A phenylalanine near the target's C terminus sits at the heart of this site, surrounded by side chains from the nanobody's framework and all three CDRs. The target is the CRISPR system Cms protein Csm2 from Haliscomenobacteraceae. Every structure here, and every verdict on whether a change helps or hurts binding, is computed rather than measured.

Target: MKPEDLNFDTIQAQELNQLAKDSASTFVQKDRLKTHQLRNVFSAIEKMRTLYKQAQRERDEAKKAKKMEDLKMQLIFLKPKIAYAAGRQRSVRYNFFPLVEAAVDAVDNAKDEDGAYQKFFALMESVVGYHKFFEAGK

Starting nanobody: QVKLEESGGGLVQAGGSLRLSCAASGRTSSLTLMGWFRQTPGKERELVAAIINSLLVTHYADSVKGRFTISRDNAKSTVYLQMNSLKPEDTAVYYCAATSLNEDGIYWGPGTQVTVSS

Here is the predicted structure of the unmutated complex.
Amino acid sequence: MKPEDLNFDTIQAQELNQLAKDSASTFVQKDRLKTHQLRNVFSAIEKMRTLYKQAQRERDEAKKAKKMEDLKMQLIFLKPKIAYAAGRQRSVRYNFFPLVEAAVDAVDNAKDEDGAYQKFFALMESVVGYHKFFEAGK
Amino acid sequence: QVKLEESGGGLVQAGGSLRLSCAASGRTSSLTLMGWFRQTPGKERELVAAIINSLLVTHYADSVKGRFTISRDNAKSTVYLQMNSLKPEDTAVYYCAATSLNEDGIYWGPGTQVTVSS
């Protein structure tokens, strides 16, 4: 599966896992992308994940809607945050930035917003986890 | 902060089985990927198996596929490695490992020795 084919309404767990593995392998083997280069991006994604979990626990509909609005804003700003890193570092530009760009677009295009965020975070967590594991081992 | 502790290592004859356990404690809700590495003296660490906590999908090294099974206790932050049909070349120190988005690097356990005699 290529990142541009990503569809959060249809993707299954095994497909998501395979995309994460293939992406992480490419980052390590071809792009020479080190996980420490992405620290600010990982931090931004974790903040988004925390906000999403807080929104899901929120019982007041107006407060929940506000948290989801804030989450959408952080999703939108994720692209320029990574684009800045990609402009400075070729290893980020080759495949990591296109992957995140495709994932952000897949959230925007999905019919099931909650399901799309869950798959977005599962994908990002999996990619980061495999990237670190493949960087640490042969 | 996360702490990992392995158990279940030991001496076993070729063809035998062992089950390794890894208990995670501390701020475990931030963990994303857990897995097992192994290392023999003078060689680089090898990723053996991994499991994605949120999806319960798995990865295996080619050398262990079909013989080893990684699994997770949904109620606890504990992962297991069932090692069947063990071979002398599986002899190594096995390390539990875990990742999170918030921390650089990998959380490592202290390791547990697995020795497979011919």

Numbering is sequential along each chain, not by an antibody scheme, which makes that phenylalanine F133. Changes are always in the nanobody, and the residues they contact are the target's. Each variant is built on and compared with the current lead, initially the starting sequence.

L55K/T99S comes out far behind in the prediction. In CDR2, L55 rests on target L16 and A122, whereas lysine finds no stable partner. In CDR3, serine lacks threonine's methyl group and keeps K132 but loses G129 and F133. Either loss of packing could be responsible.

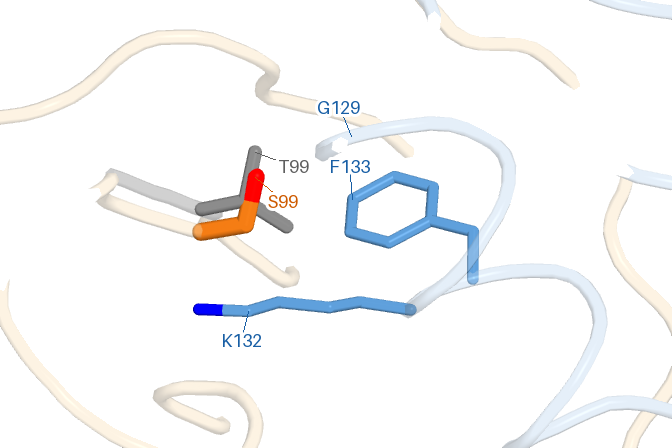
T99S beside target G129, K132 and F133, with the old side chain in gray, the new one in orange and target residues in blue. Dashes in these pictures mark polar contacts in a single prediction; the text counts only contacts that most of the models share.

S29G/S100A is predicted to be neutral, so the current lead stays. CDR1 position 29 only grazes target R49 and K53 either way. CDR3 position 100 hydrogen-bonds to K132 through its backbone, which alanine can do too.

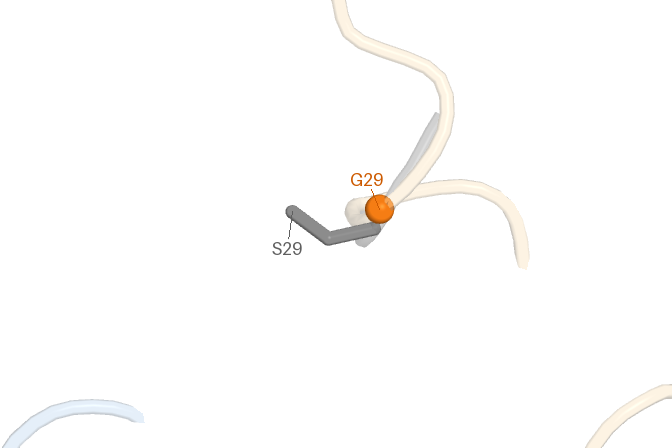
S29G, with no target residue near enough to draw.

T99N/L101I underperforms in silico. N99 adds a hydrogen bond to the backbone of target G129, and I101 adds F42 and I45 to leucine's contacts with E46, E125 and V128. These CDR3 gains don't explain the result, though CDR2 does lose some packing on target L16 and N17.

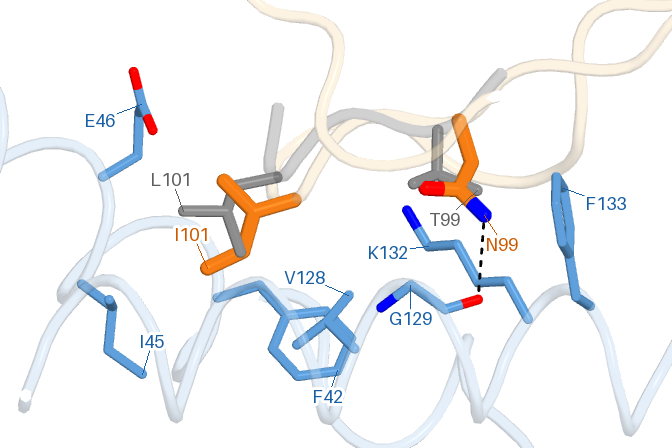
L101I and T99N among target F42, I45, E46, V128, G129, K132 and F133.

A97F/D104Y is predicted to be strongly deleterious. In the current lead's CDR3, A97 lies against target F133 and D104 forms a salt bridge with R39. The variant cannot be placed reliably, so crowding of F133 and loss of the charge pair are only plausible causes.

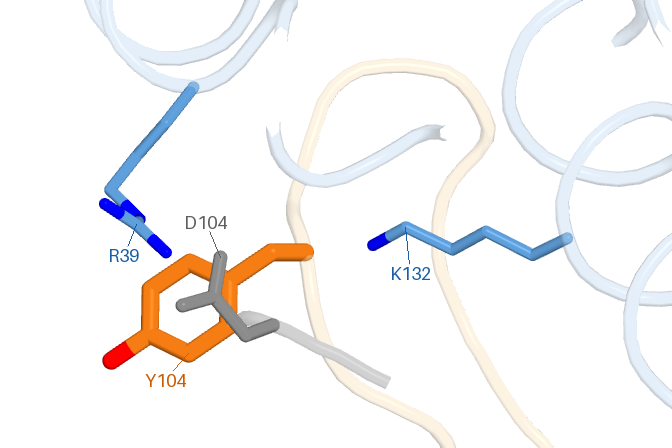
D104Y, overlaid on the earlier design's pose, near target R39 and K132.

T32I/I52L comes out ahead in the prediction and becomes the current lead. In CDR1, T32 meets only target E125, while isoleucine also covers V128 and G129. In CDR2, L52 keeps S126 but gives up N17 and Y130. Better nonpolar coverage from position 32 is a reasonable guess, but the changes are not tested separately.

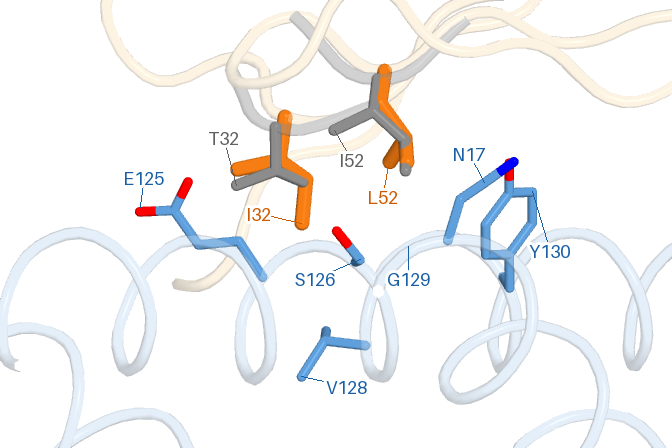
T32I and I52L with target N17, E125, S126, V128, G129 and Y130.

L101F/E103H outperforms in silico, and both changes are carried forward. L101 touches target I45, E46 and V128. The phenyl ring keeps those and reaches F42, R49, M124 and E125, while its backbone bonds to K132. Position 103 retains its own backbone bond to K132. Fuller packing between the target's helices may drive the gain, though removing the glutamate's charge could contribute.

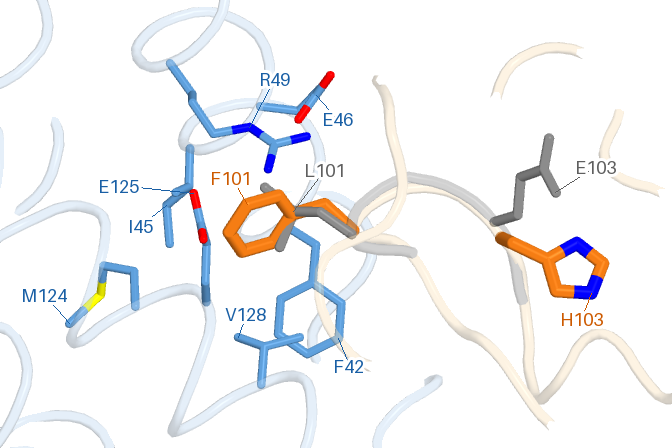
L101F and E103H with target F42, I45, E46, R49, M124, E125 and V128.

With M34N/N102S the prediction hardly moves, and neither change is kept. CDR1 position 34 only brushes target F133 before and after. Serine at 102 loses most of asparagine's contact with E46, suggesting that this contact matters little.

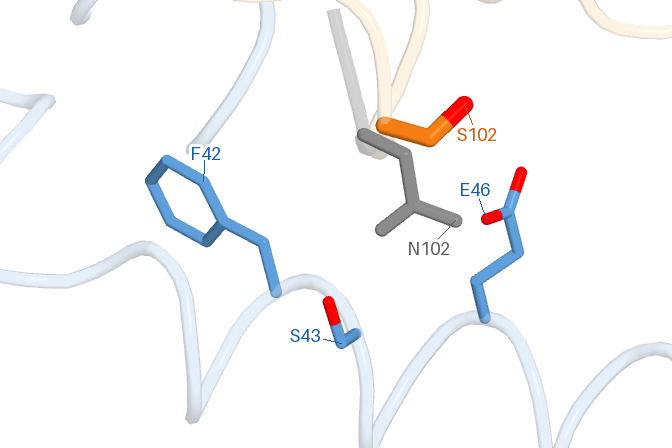
N102S near target F42, S43 and E46.

L33A/N53G is predicted to be beneficial and becomes the current lead. Alanine in CDR1 keeps target F133 but releases G129 and Y130, which the nanobody's L52 now covers. N53 has no lasting contact, whereas G53 skims E125 and S126, and neighbouring S54 gains a backbone bond to E125. The smaller residues may together let CDR2 settle against the helix.

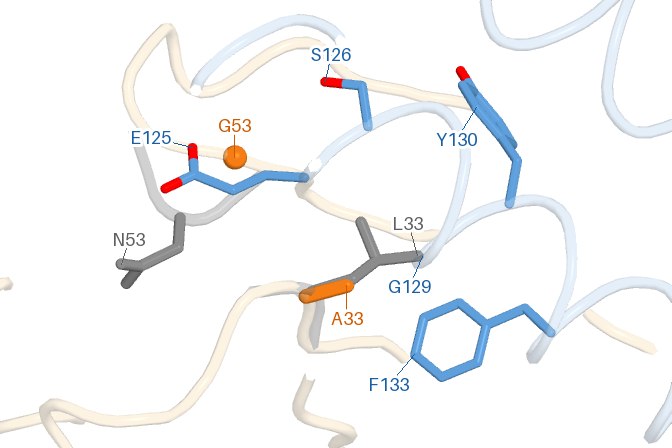
L33A and N53G beside target E125, S126, G129, Y130 and F133.

T58K/A97R falls far behind in the prediction. CDR2 position 58 loses its backbone bond to target N17. R97 still touches F133 and bonds to the K132 backbone, but the nanobody's S30 and R45 lose their bonds to R49 and K138. Accommodating a long arginine may shift the whole interface.

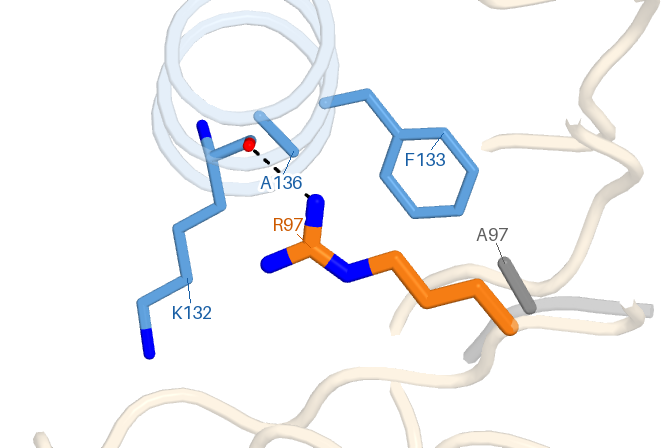
A97R with target K132, F133 and A136.

L55N/T99N is predicted to be harmful. L55 now lies on target A13 and A122, while polar asparagine scarcely reaches A122, and nearby CDR2 contacts disappear too. N99 again bonds to the G129 backbone, and again the variant is no better for an added hydrogen bond.

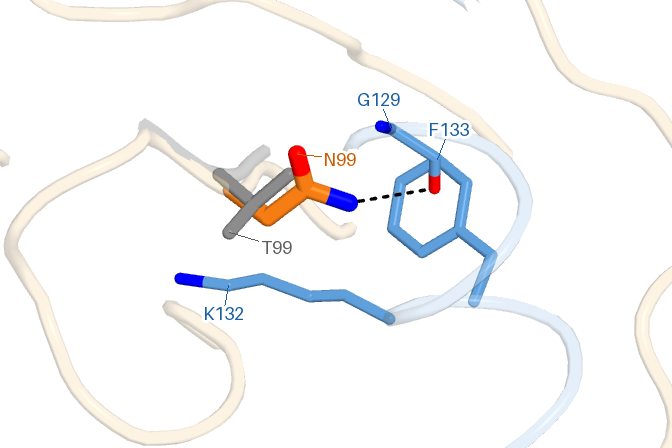
T99N next to target G129, K132 and F133.

G35V/L52V underperforms badly in silico. At the end of CDR1, valine presses on target F133, which glycine only grazes, while the shorter V52 loses G129. Framework contacts with target F134, A136 and K138 are also lost, as though a side chain at 35 props the surfaces apart.

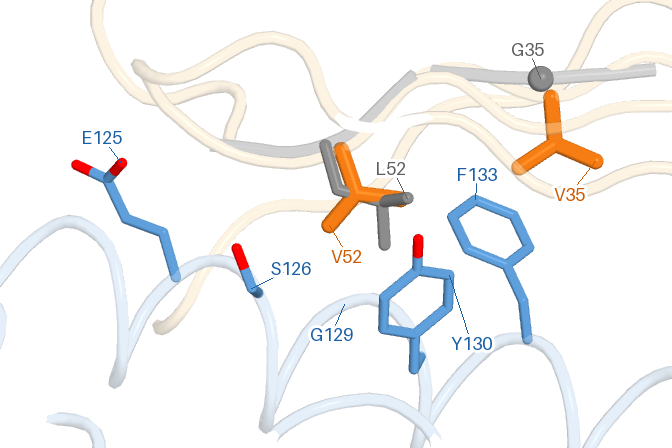
L52V and G35V with target E125, S126, G129, Y130 and F133.

M34F/G35R is predicted to be very harmful. Both original residues have only marginal contact with target F133, and the variant yields no trustworthy pose to inspect. Arginine may overfill the space beside that ring, though F34 could share the blame.

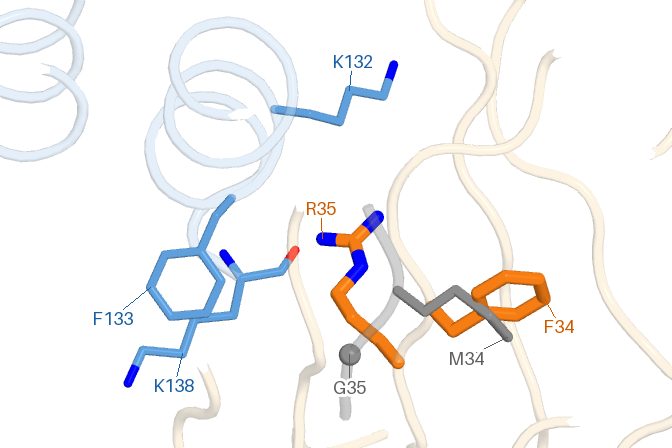
G35R and M34F with target K132, F133 and K138.

S30D/S100T comes out level in the prediction and is not adopted. The backbone bonds from CDR1 position 30 to target R49 and from position 100 to K132 both survive, as suits contacts that need no particular side chain. D30 sits near the like-charged target E46 without an evident net cost.

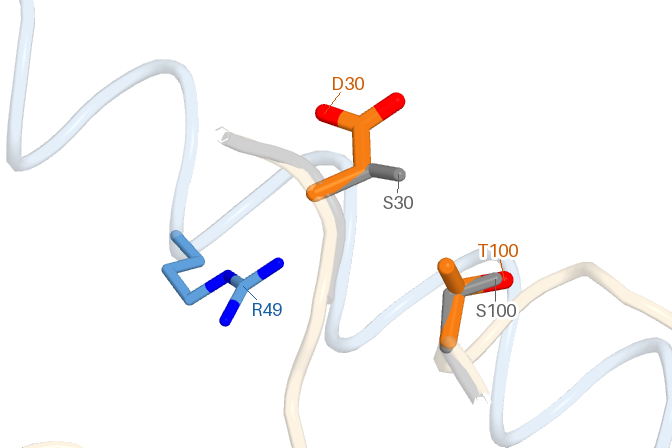
S30D and S100T, with target R49.

L31Q/T99S comes out behind in the prediction. CDR1 position 31 stays at the fringe of target R49. S99 again loses F133, and the nanobody's I106 slips off A136. This points toward threonine's methyl group being useful, without isolating it.

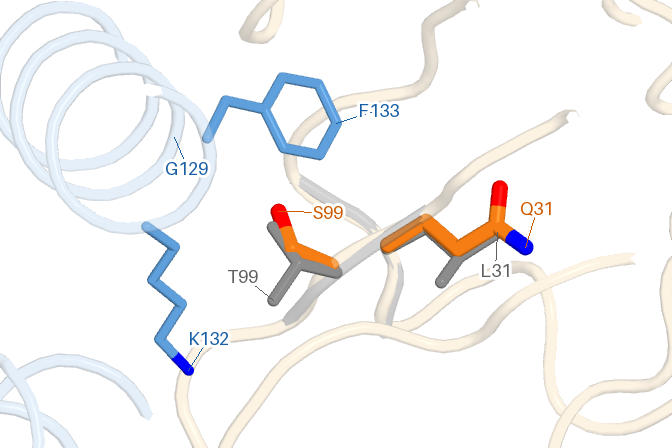
T99S and L31Q, with target G129, K132 and F133.

For V57N/A97W, the predicted effect is severely deleterious. In CDR2, N57 trades valine's packing on target A13 for a hydrogen bond to N17. W97 contacts K132 as well as F133, but CDR1 loses contacts with R49, G129 and F133. Bulk at 97 is again a suspect.

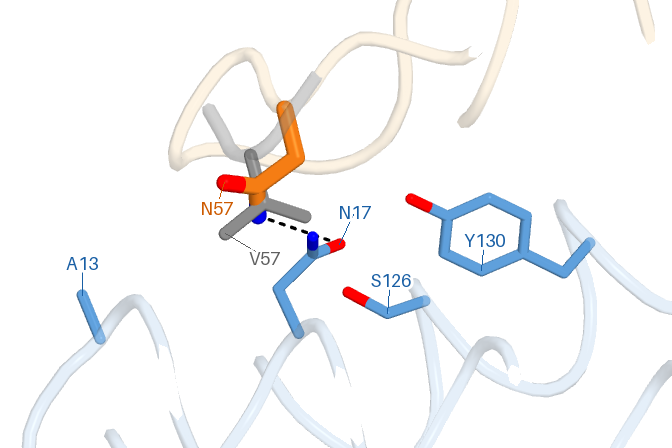
V57N among target A13, N17, S126 and Y130.

L52F/N102L is predicted to be harmless but no improvement, so the current lead stands. F52 adds target F133 to leucine's contacts and L102 adds S43, while the nanobody's H59 loses a hydrogen bond to K21. The gains and the loss may simply cancel.

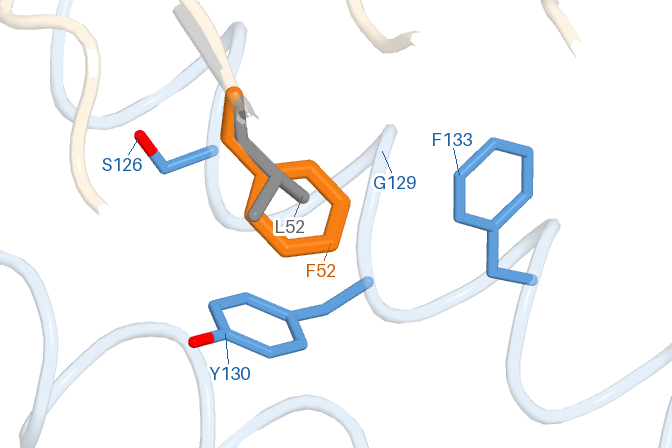
L52F against target S126, G129, Y130 and F133.

G35L/L55A underperforms by a wide margin in silico. L35 packs against target F133 while the nanobody's A33 loses it, and A55 no longer holds A13 or A122. Both crowding at the centre and lost packing at the edge fit the earlier variants.

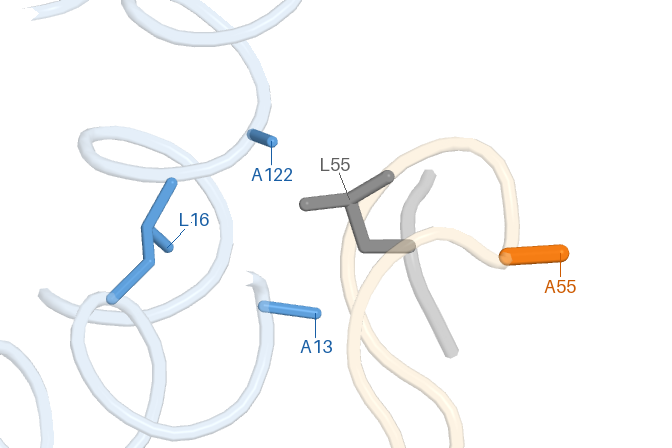
L55A near target A13, L16 and A122.

The best design overall carries T32I/L33A/I52L/N53G/L101F/E103H and comes out far ahead of the start in the prediction.

Final nanobody: QVKLEESGGGLVQAGGSLRLSCAASGRTSSLIAMGWFRQTPGKERELVAAILGSLLVTHYADSVKGRFTISRDNAKSTVYLQMNSLKPEDTAVYYCAATSFNHDGIYWGPGTQVTVSS

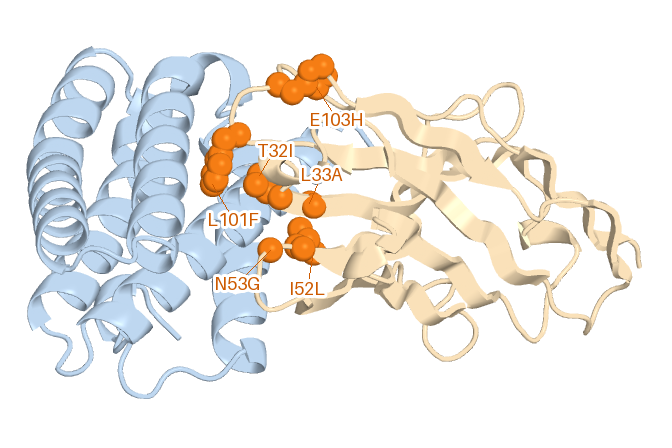
The final complex, with the target in pale blue, the nanobody in pale orange and side chains that differ from the start as orange spheres.

The predictions favor a binder that leaves room for target F133. Keep G35 and A97 small, within a lining of A33, F37, L47, A50, T99 and I106. Every variant that enlarges 35 or 97 falls far behind, and those with serine or asparagine at 99 also lose. Since changes come in pairs, these single-position preferences are inferences.

Around that centre, the predictions favor nonpolar coverage: isoleucine at 32 over target V128 and G129, phenylalanine at 101 reaching F42, I45 and M124, and leucine or phenylalanine at 52 alongside small residues at 33 and 53. Keep the nanobody's L55 and V57 against the target's A13 and A122 patch, avoiding polar replacements or a shorter side chain at 55.

The favored design also retains the salt bridge from D104 to target R39 and backbone bonds to target N17, R49, E125, K132 and K138. Nanobody positions 29, 30, 100 and 102 tolerate the replacements tried. Above all, the predictions argue against gaining a local contact at the cost of the packing around it.